The target is a winged helix-turn-helix transcriptional regulator from Bacillota.

Target sequence: MNTEEAQCPIETTLRMINGKWKLRIIKELLHSNIRFGQILKNIPDISPKVLSQQLKEMEEDGIIERIVISEMPPNVEYVLTDMGESLLNVFKEIKRWGMFNLLNYEKKSVKCLQCRQCQDTKYNC

Starting minibinder: NLNLKGGTKKERERAYQYIDDKKYLKMYKRRLKKYKKRLKKLKKKLKENKKKGGSKEEEEALKYAIKQYKRYIRRQKKKIKKTKKEIKKQ

The predicted pose of the binder on its target:
């Protein structure tokens, strides 16, 4: 708290999900791809080192929980916390805003800039 | 009842909401099914660990995971109930 005293809740929230990777990781977790290897496979342009760092940051921020299933063989799962799950409502509103204000000019090919899965298809995010 | 292209702004917003709600309902149901399967496997692993005298550390990890997946299942059930209610309003 001492480093973020008196901060705007909007700015703080956006900081927690900023960057190229965190929204994509959250989407994988929403679709039950909860193991490191599953996430890595579905985000082919991320390196294992970067994915590990992103997951650590998201855990520290309280968005995800790291659950150790077993040590031998190693089996770890990443699951959205209640806080992380509640971000879905925020994403729904952001998506609705973008769909209504950006895509109404669809003849200019405005695409979802943060979701690769929407780039060549209908908005199925 | 879906009007994605020809209606008023409010009608289009309502149609998108309906499509989103149906999409999320499917997602929550899929997650619920997967979490129920995981919980079954975790309970089986706990029984096997106790039978073969496995480590106490592994036992506690399994108990914690079981507790968390029970919570995740309750959360998904709550989301499903709420989403079905929203769909019926439309």
């Amino acid at each position: 708290m001492n480093t973020e005293e008196a901060q705007c809740p909007i700015e703080t929230t956006l900081r927690m999900i900023n960057g190229k990777w965190k929204l994509r990781i959250i989407k994988e977790l929403l679709h039950s791809n909860i193991r490191f290897g599953q996430i890595l496979k579905n985000i082919p342009d991320i390196s294992p080192k970067v994915l590990s760092q992103q997951l650590k940051e998201m855990e520290e921020d309280g968005i995800i929980e790291r659950i150790v299933i077993s040590e031998m063989p190693p089996n770890v799962e990443y699951v959205l916390t209640d806080m992380g799950e509640s971000l879905l409502n925020v994403f729904k509103e952001i998506k609705r805003w973008g769909m209504f204000n950006l895509l109404n000019y669809e003849k200019k090919s405005v695409k979802c800039l943060q979701c690769r899965q929407c780039q060549d298809t209908k908005y199925n995010c | 009842n879906l009007n994605l292209k020809g209606g008023t702004k409010k009608e289009r917003e309502r149609a998108y909401q309906y499509i989103d709600d149906k999409k999320y309902l499917k997602m929550y149901k899929r997650r619920l099914k997967k979490y129920k399967k995981r919980l079954k496997k975790l309970k089986k692993k706990l029984k096997e660990n106790k039978k073969k005298g496995g480590s106490k550390e592994e036992e506690e990890a399994l108990k914690y995971a079981i507790k968390q997946y029970k919570r995740y299942i309750r959360r998904q059930k709550k989301k499903i109930k709420k989403t079905k209610k929203e769909i019926k309003k439309q």

All structures here are computed rather than measured, as is every verdict on whether an edit strengthens, weakens or preserves binding.

E13Y/R75Y edits both binder helices. In helix 1, Glu13 rests against target Phe100. In helix 2, Arg75 forms salt bridges with target Asp82 and Glu85 and hydrogen-bonds to the backbone of Leu80 and Thr81. The variant ranks far lower than the start. It cannot be placed reliably on the target, so contacts offer no explanation, though tyrosine is unlikely to reproduce the arginine's charged network.

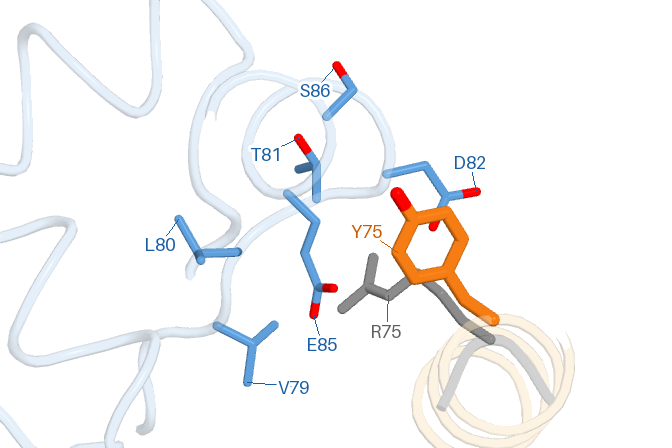
R75Y near target Leu80, Thr81, Asp82 and Glu85, with the old side chain gray, the new one orange and target residues blue. These views use one predicted model apiece and draw its polar contacts as dashes; the description keeps to bonds found in a majority of the models.

D20E lengthens an acidic side chain in helix 1 that pairs with target Lys95. Predicted binding is much stronger, and this variant becomes the parent for further edits. Glu20 keeps the salt bridge, while binder Tyr16, Tyr28 and Lys79 gain interactions with target Arg96, Lys92 and Glu85, respectively. The extra methylene may let the charges pair while the helices settle into a better position.

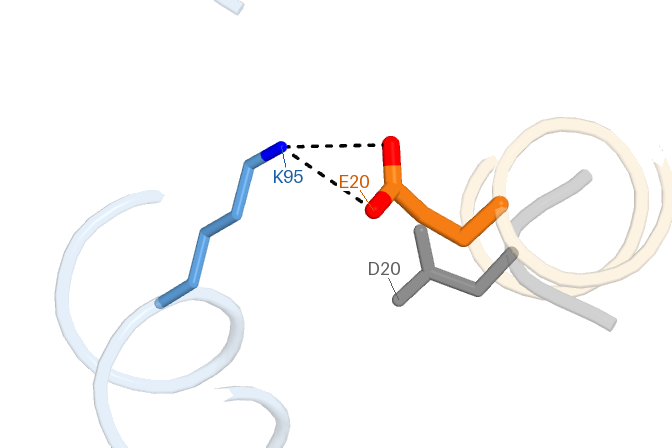
D20E beside target Lys95.

Y24L/Q68H changes binder Tyr24, which lies against target Leu88 and Lys92, and binder Gln68, which touches target Ile67. The calculation strongly disfavors it. His68 keeps its contact and adds a hydrogen bond to target Glu65, but Leu24 reaches only Leu88, and binder Tyr28 and Tyr64 lose hydrogen bonds. Removing the broad aromatic ring is a plausible cause, although the edits are not separated.

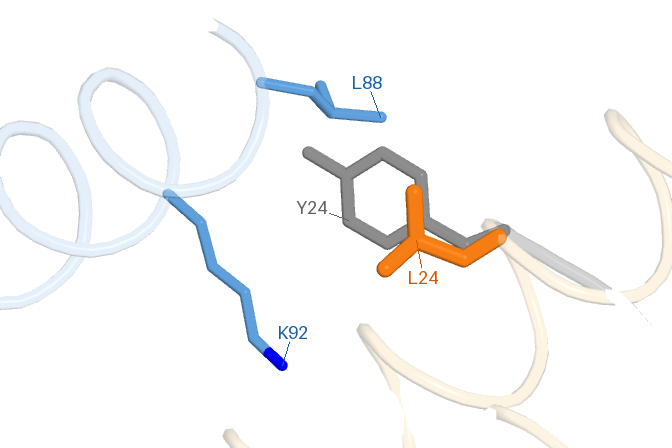
Y24L with target Leu88 and Lys92.

R31E reverses a charge in helix 1, where Arg31 pairs with target Glu85, leans on Leu30 and hydrogen-bonds to that leucine's backbone. The modelled interaction gets much weaker. The binder shifts, Glu31 touches only target His31, and neighboring contacts with target Leu30 and Ser32 disappear. Repulsion from Glu85 is the likely cause.

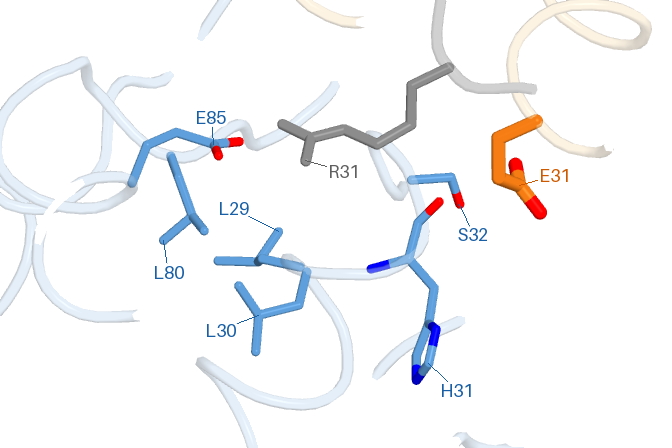
R31E among target Leu30, His31, Ser32 and Glu85.

E57K/A61I alters helix 2, where Glu57 has no lasting partner and Ala61 only grazes target Val68. Predicted binding is improved, and both edits are carried forward. Lys57 forms a salt bridge with target Glu71, and Ile61 fits against Val68 and Glu71. A complementary charge and a larger nonpolar surface may both help.

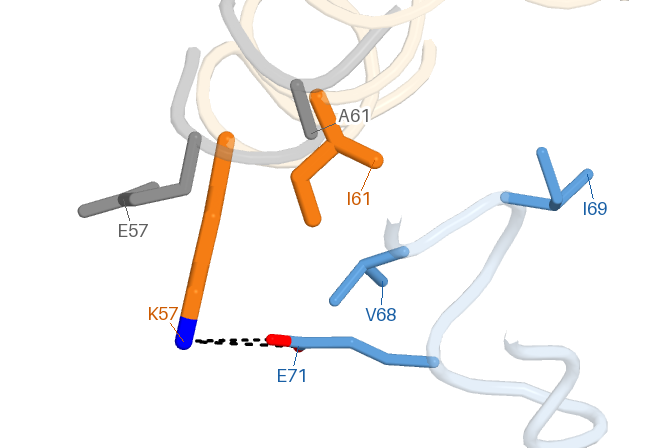
E57K and A61I facing target Val68, Ile69 and Glu71.

R31K/K57A replaces binder Arg31, which contacts target Leu30 and Glu85, and binder Lys57, the partner of target Glu71. This variant ranks lower than the parent. Lys31 holds the Glu85 salt bridge but lets go of Leu30, while Ala57 makes no persistent contact. From this pair alone, either loss could be responsible.

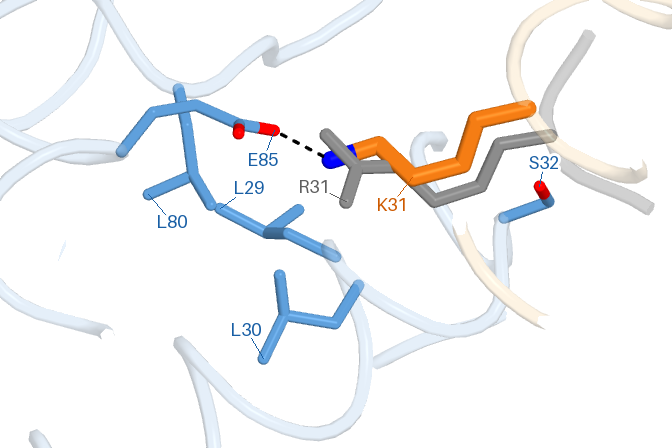
R31K near target Leu30 and Glu85.

Y16F/Q17D/R38K/E58Q spans both helices. Binder Tyr16 lies on target Arg96, Met99 and Phe100, and Gln17 hydrogen-bonds to that same arginine. Binder Arg38 pairs with target Glu77 near Arg35, while binder Glu58 has no stable contact. The calculation favors the set, which joins the parent.

Phe16 now also reaches target Lys92 and Lys95, and Asp17 forms salt bridges with target Lys92 and Arg96. Lys38 behaves much like the arginine, while Gln58 hydrogen-bonds to the backbone of target Ile69 and touches Ser70. An acid beside a nonpolar ring seems suited to a target helix mixing basic and hydrophobic side chains, but no single edit can be credited.

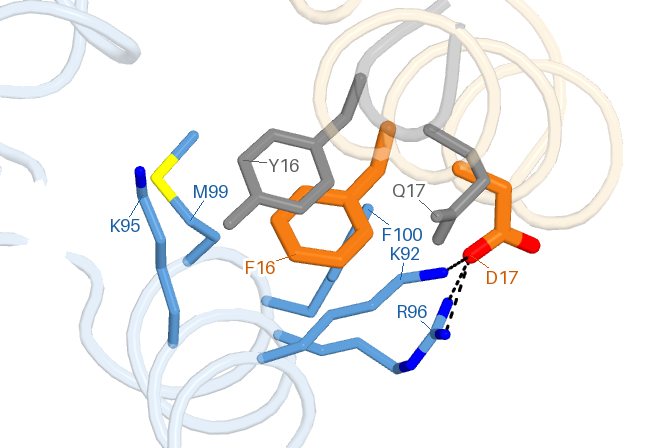
Y16F and Q17D against target Lys92, Lys95, Arg96, Met99 and Phe100.

I19Y/R31K changes binder Ile19, which has no regular partner, and again Arg31, set against target Leu30 and Glu85. Predicted binding is essentially unchanged, and the parent stays. Tyr19 reaches target Tyr123, and Lys31 keeps only the Glu85 salt bridge. Unless the edits offset each other, a positive charge suffices at position 31, which would point to K57A as the cause of the earlier drop.

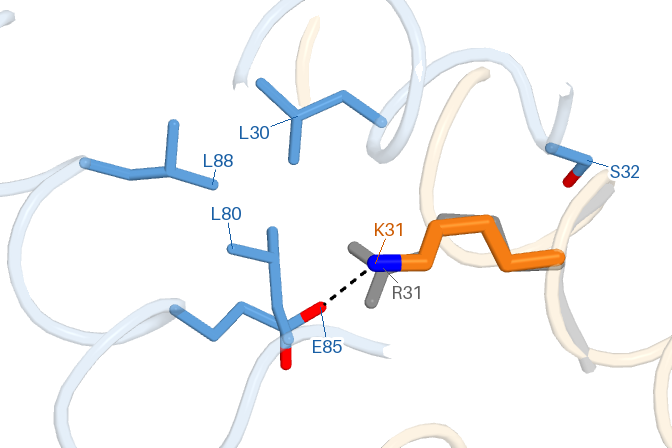
R31K with target Leu30, Glu85 and Leu88.

K23R/R71Y swaps binder Lys23, close to the similarly charged target Lys95, and binder Arg71, which bridges target Glu65 and Asp82. The modelled interaction gets stronger, making this the parent. Arg23 remains near Lys95, while Tyr71 lies against Asp82 and hydrogen-bonds to it. Binder Arg31 and Lys38 also gain contacts, so a closer fit may outweigh the lost salt bridges. Which edit matters more is unresolved.

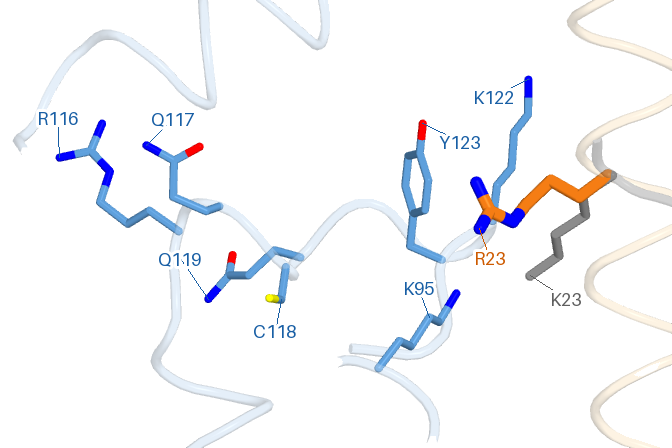
K23R near target Lys95, Lys122 and Tyr123.

F16D/R75I replaces the binder ring lying across target Lys92, Lys95, Arg96, Met99 and Phe100, along with the arginine linking target Leu80, Thr81, Asp82 and Glu85. Predicted binding is sharply reduced. Asp16 merely brushes Arg96, and Ile75 touches only Asp82. Lost hydrophobic burial and a dismantled polar network probably both contribute.

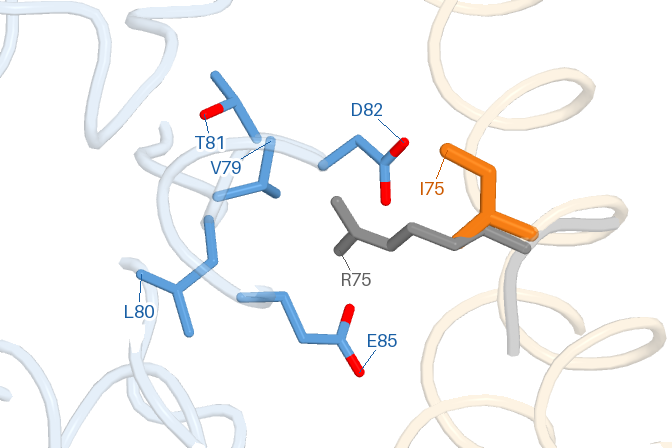
R75I beside target Leu80, Thr81, Asp82 and Glu85.

F16R/K57Y edits the same ring, together with binder Lys57, which touches target Glu71. The variant ranks far lower. The binder adopts a different placement, with neither new residue holding a contact. Arginine may be repelled by the basic target residues that surround Phe16, though the loss of Lys57 could also matter.

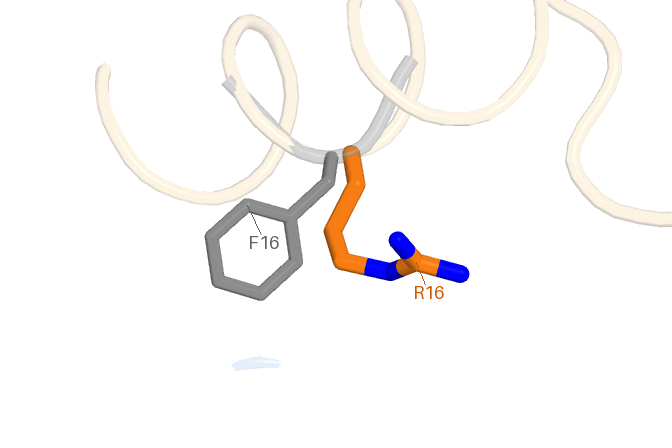
F16R with the old binder overlaid on the new pose, and no target residue near enough to draw.

K5Y sits in a binder loop, where Lys5 makes a backbone hydrogen bond to target Tyr105. The calculation shows no clear preference, so Lys5 stays. Tyr5 only skims target Leu103, suggesting that the ring finds little surface to bury.

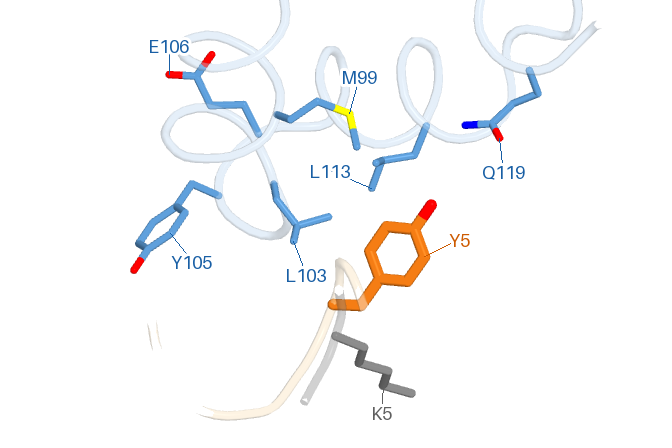
K5Y near target Leu103 and Tyr105.

K5Y/D21N repeats that loop edit and neutralizes binder Asp21, a salt-bridge partner of target Lys92. Predicted binding holds about level, and neither edit is kept. Here Tyr5 rests on target Tyr105, while Asn21 scarcely reaches Lys92. The bridge may be dispensable because binder Asp17 also pairs with that lysine, or the ring contact may compensate.

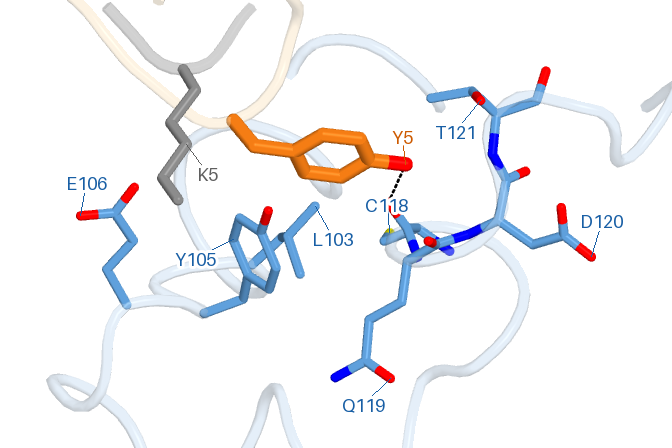
K5Y with target Leu103, Tyr105 and Glu106.

G6N adds a side chain to a binder loop glycine in faint contact with target Tyr105. It ranks about even with the parent and is set aside. Asn6 finds no consistent partner, so its amide apparently adds little.

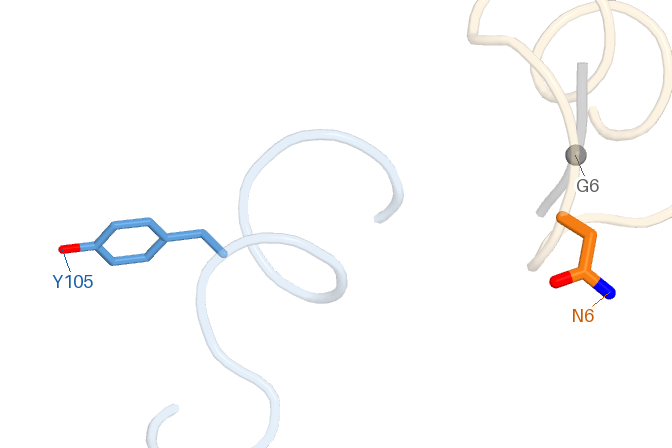
G6N beside target Tyr105.

L42F enlarges a helix 1 residue that sits against target Ile69. The modelled interaction is about as strong as before, and Leu42 remains. Phe42 meets the same isoleucine, with contacts elsewhere both gained and lost. Either hydrophobic side chain seems adequate.

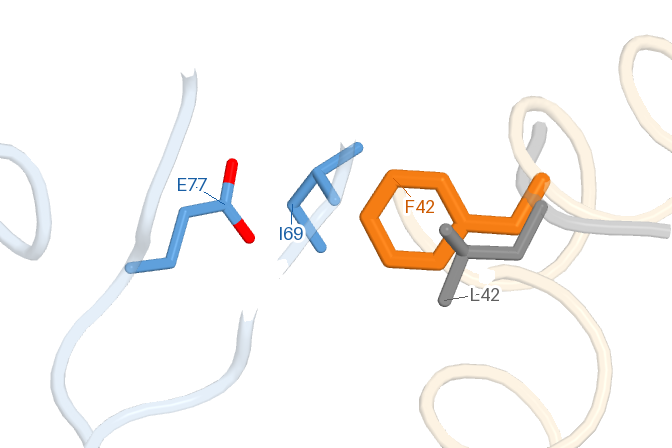
L42F near target Ile69 and Glu77.

K45R/K57R exchanges binder Lys45, at the fringe of target Ile69 and Asn75, and binder Lys57, against target Glu71. Predicted binding is little changed, and the parent is retained. Arg45 stays peripheral, and Arg57 forms a salt bridge with Glu71. Conserving both charges probably explains the tolerance.

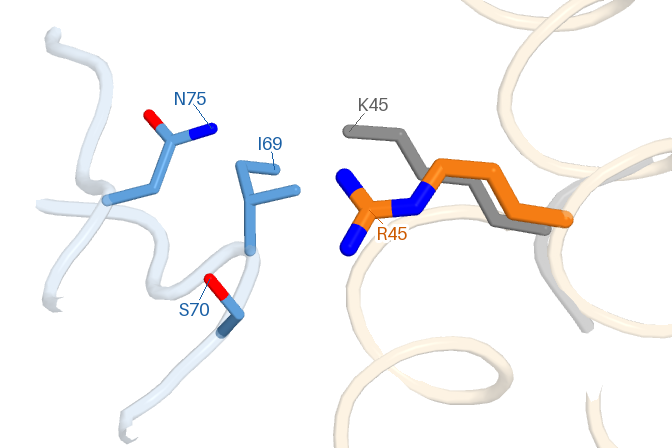
K45R with target Ile69, Ser70 and Asn75.

R30Q/L62I changes binder Arg30, which lightly contacts target His31 and Ser32, and binder Leu62, which just reaches target Ile69. The variant is neither favored nor disfavored and is not adopted. Both replacements make the same marginal contacts, suggesting that these positions contribute little.

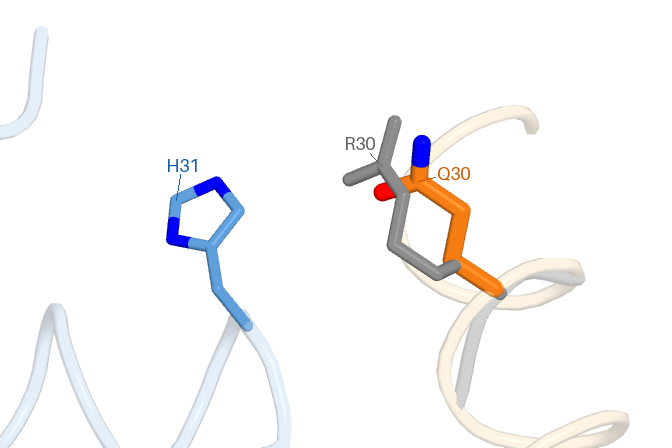
R30Q beside target His31.

The best design overall carries Y16F/Q17D/D20E/K23R/R38K/E57K/E58Q/A61I/R71Y. Its interface is modelled with confidence, and its predicted binding is much stronger than that of the start.

Final sequence: NLNLKGGTKKERERAFDYIEDKRYLKMYKRRLKKYKKKLKKLKKKLKENKKKGGSKKQEEILKYAIKQYKYYIRRQKKKIKKTKKEIKKQ

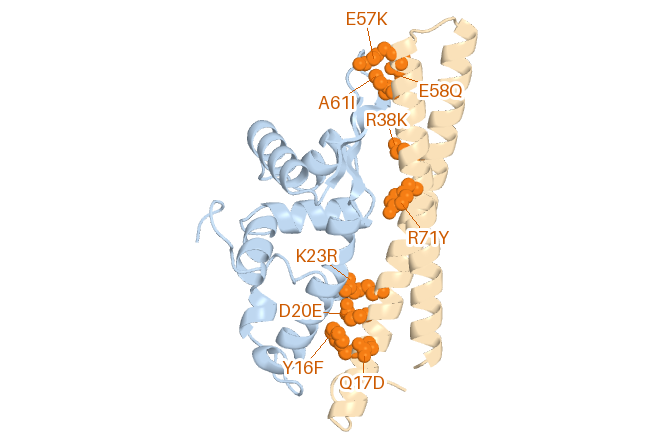
The final complex, with the target pale blue, the binder pale orange and side chains that differ from the start as orange spheres.

Against the target helix running through Leu88 and Phe100, the predictions favor aromatic rings flanked by acids. On the binder, these are Phe16 and Tyr24, with Glu13, Asp17 and Glu20 meeting the target's Lys92, Lys95 and Arg96. Reach appears to matter as well as charge, since glutamate at position 20 ranks far above aspartate.

Around target Asp82 and Glu85, they favor a positive residue at binder position 31 and arginine at 75, with Tyr71 supplying a ring and a hydrogen bond. Along the target's strands and the Glu71 loop, the preferred binder has positive residues at 38 and 57, hydrophobic bulk at 42 and 61, and a hydrogen-bonding amide at 58. Many of these preferences rest on combined edits.

The calculations argue against an acid at binder position 31, and against variants that put a charge at 16, shrink Tyr24, or remove the positive charge at 57 or 75. The edits tried at the binder's margins, at positions 5, 6, 19, 30, 45 and 62, leave predicted binding about the same.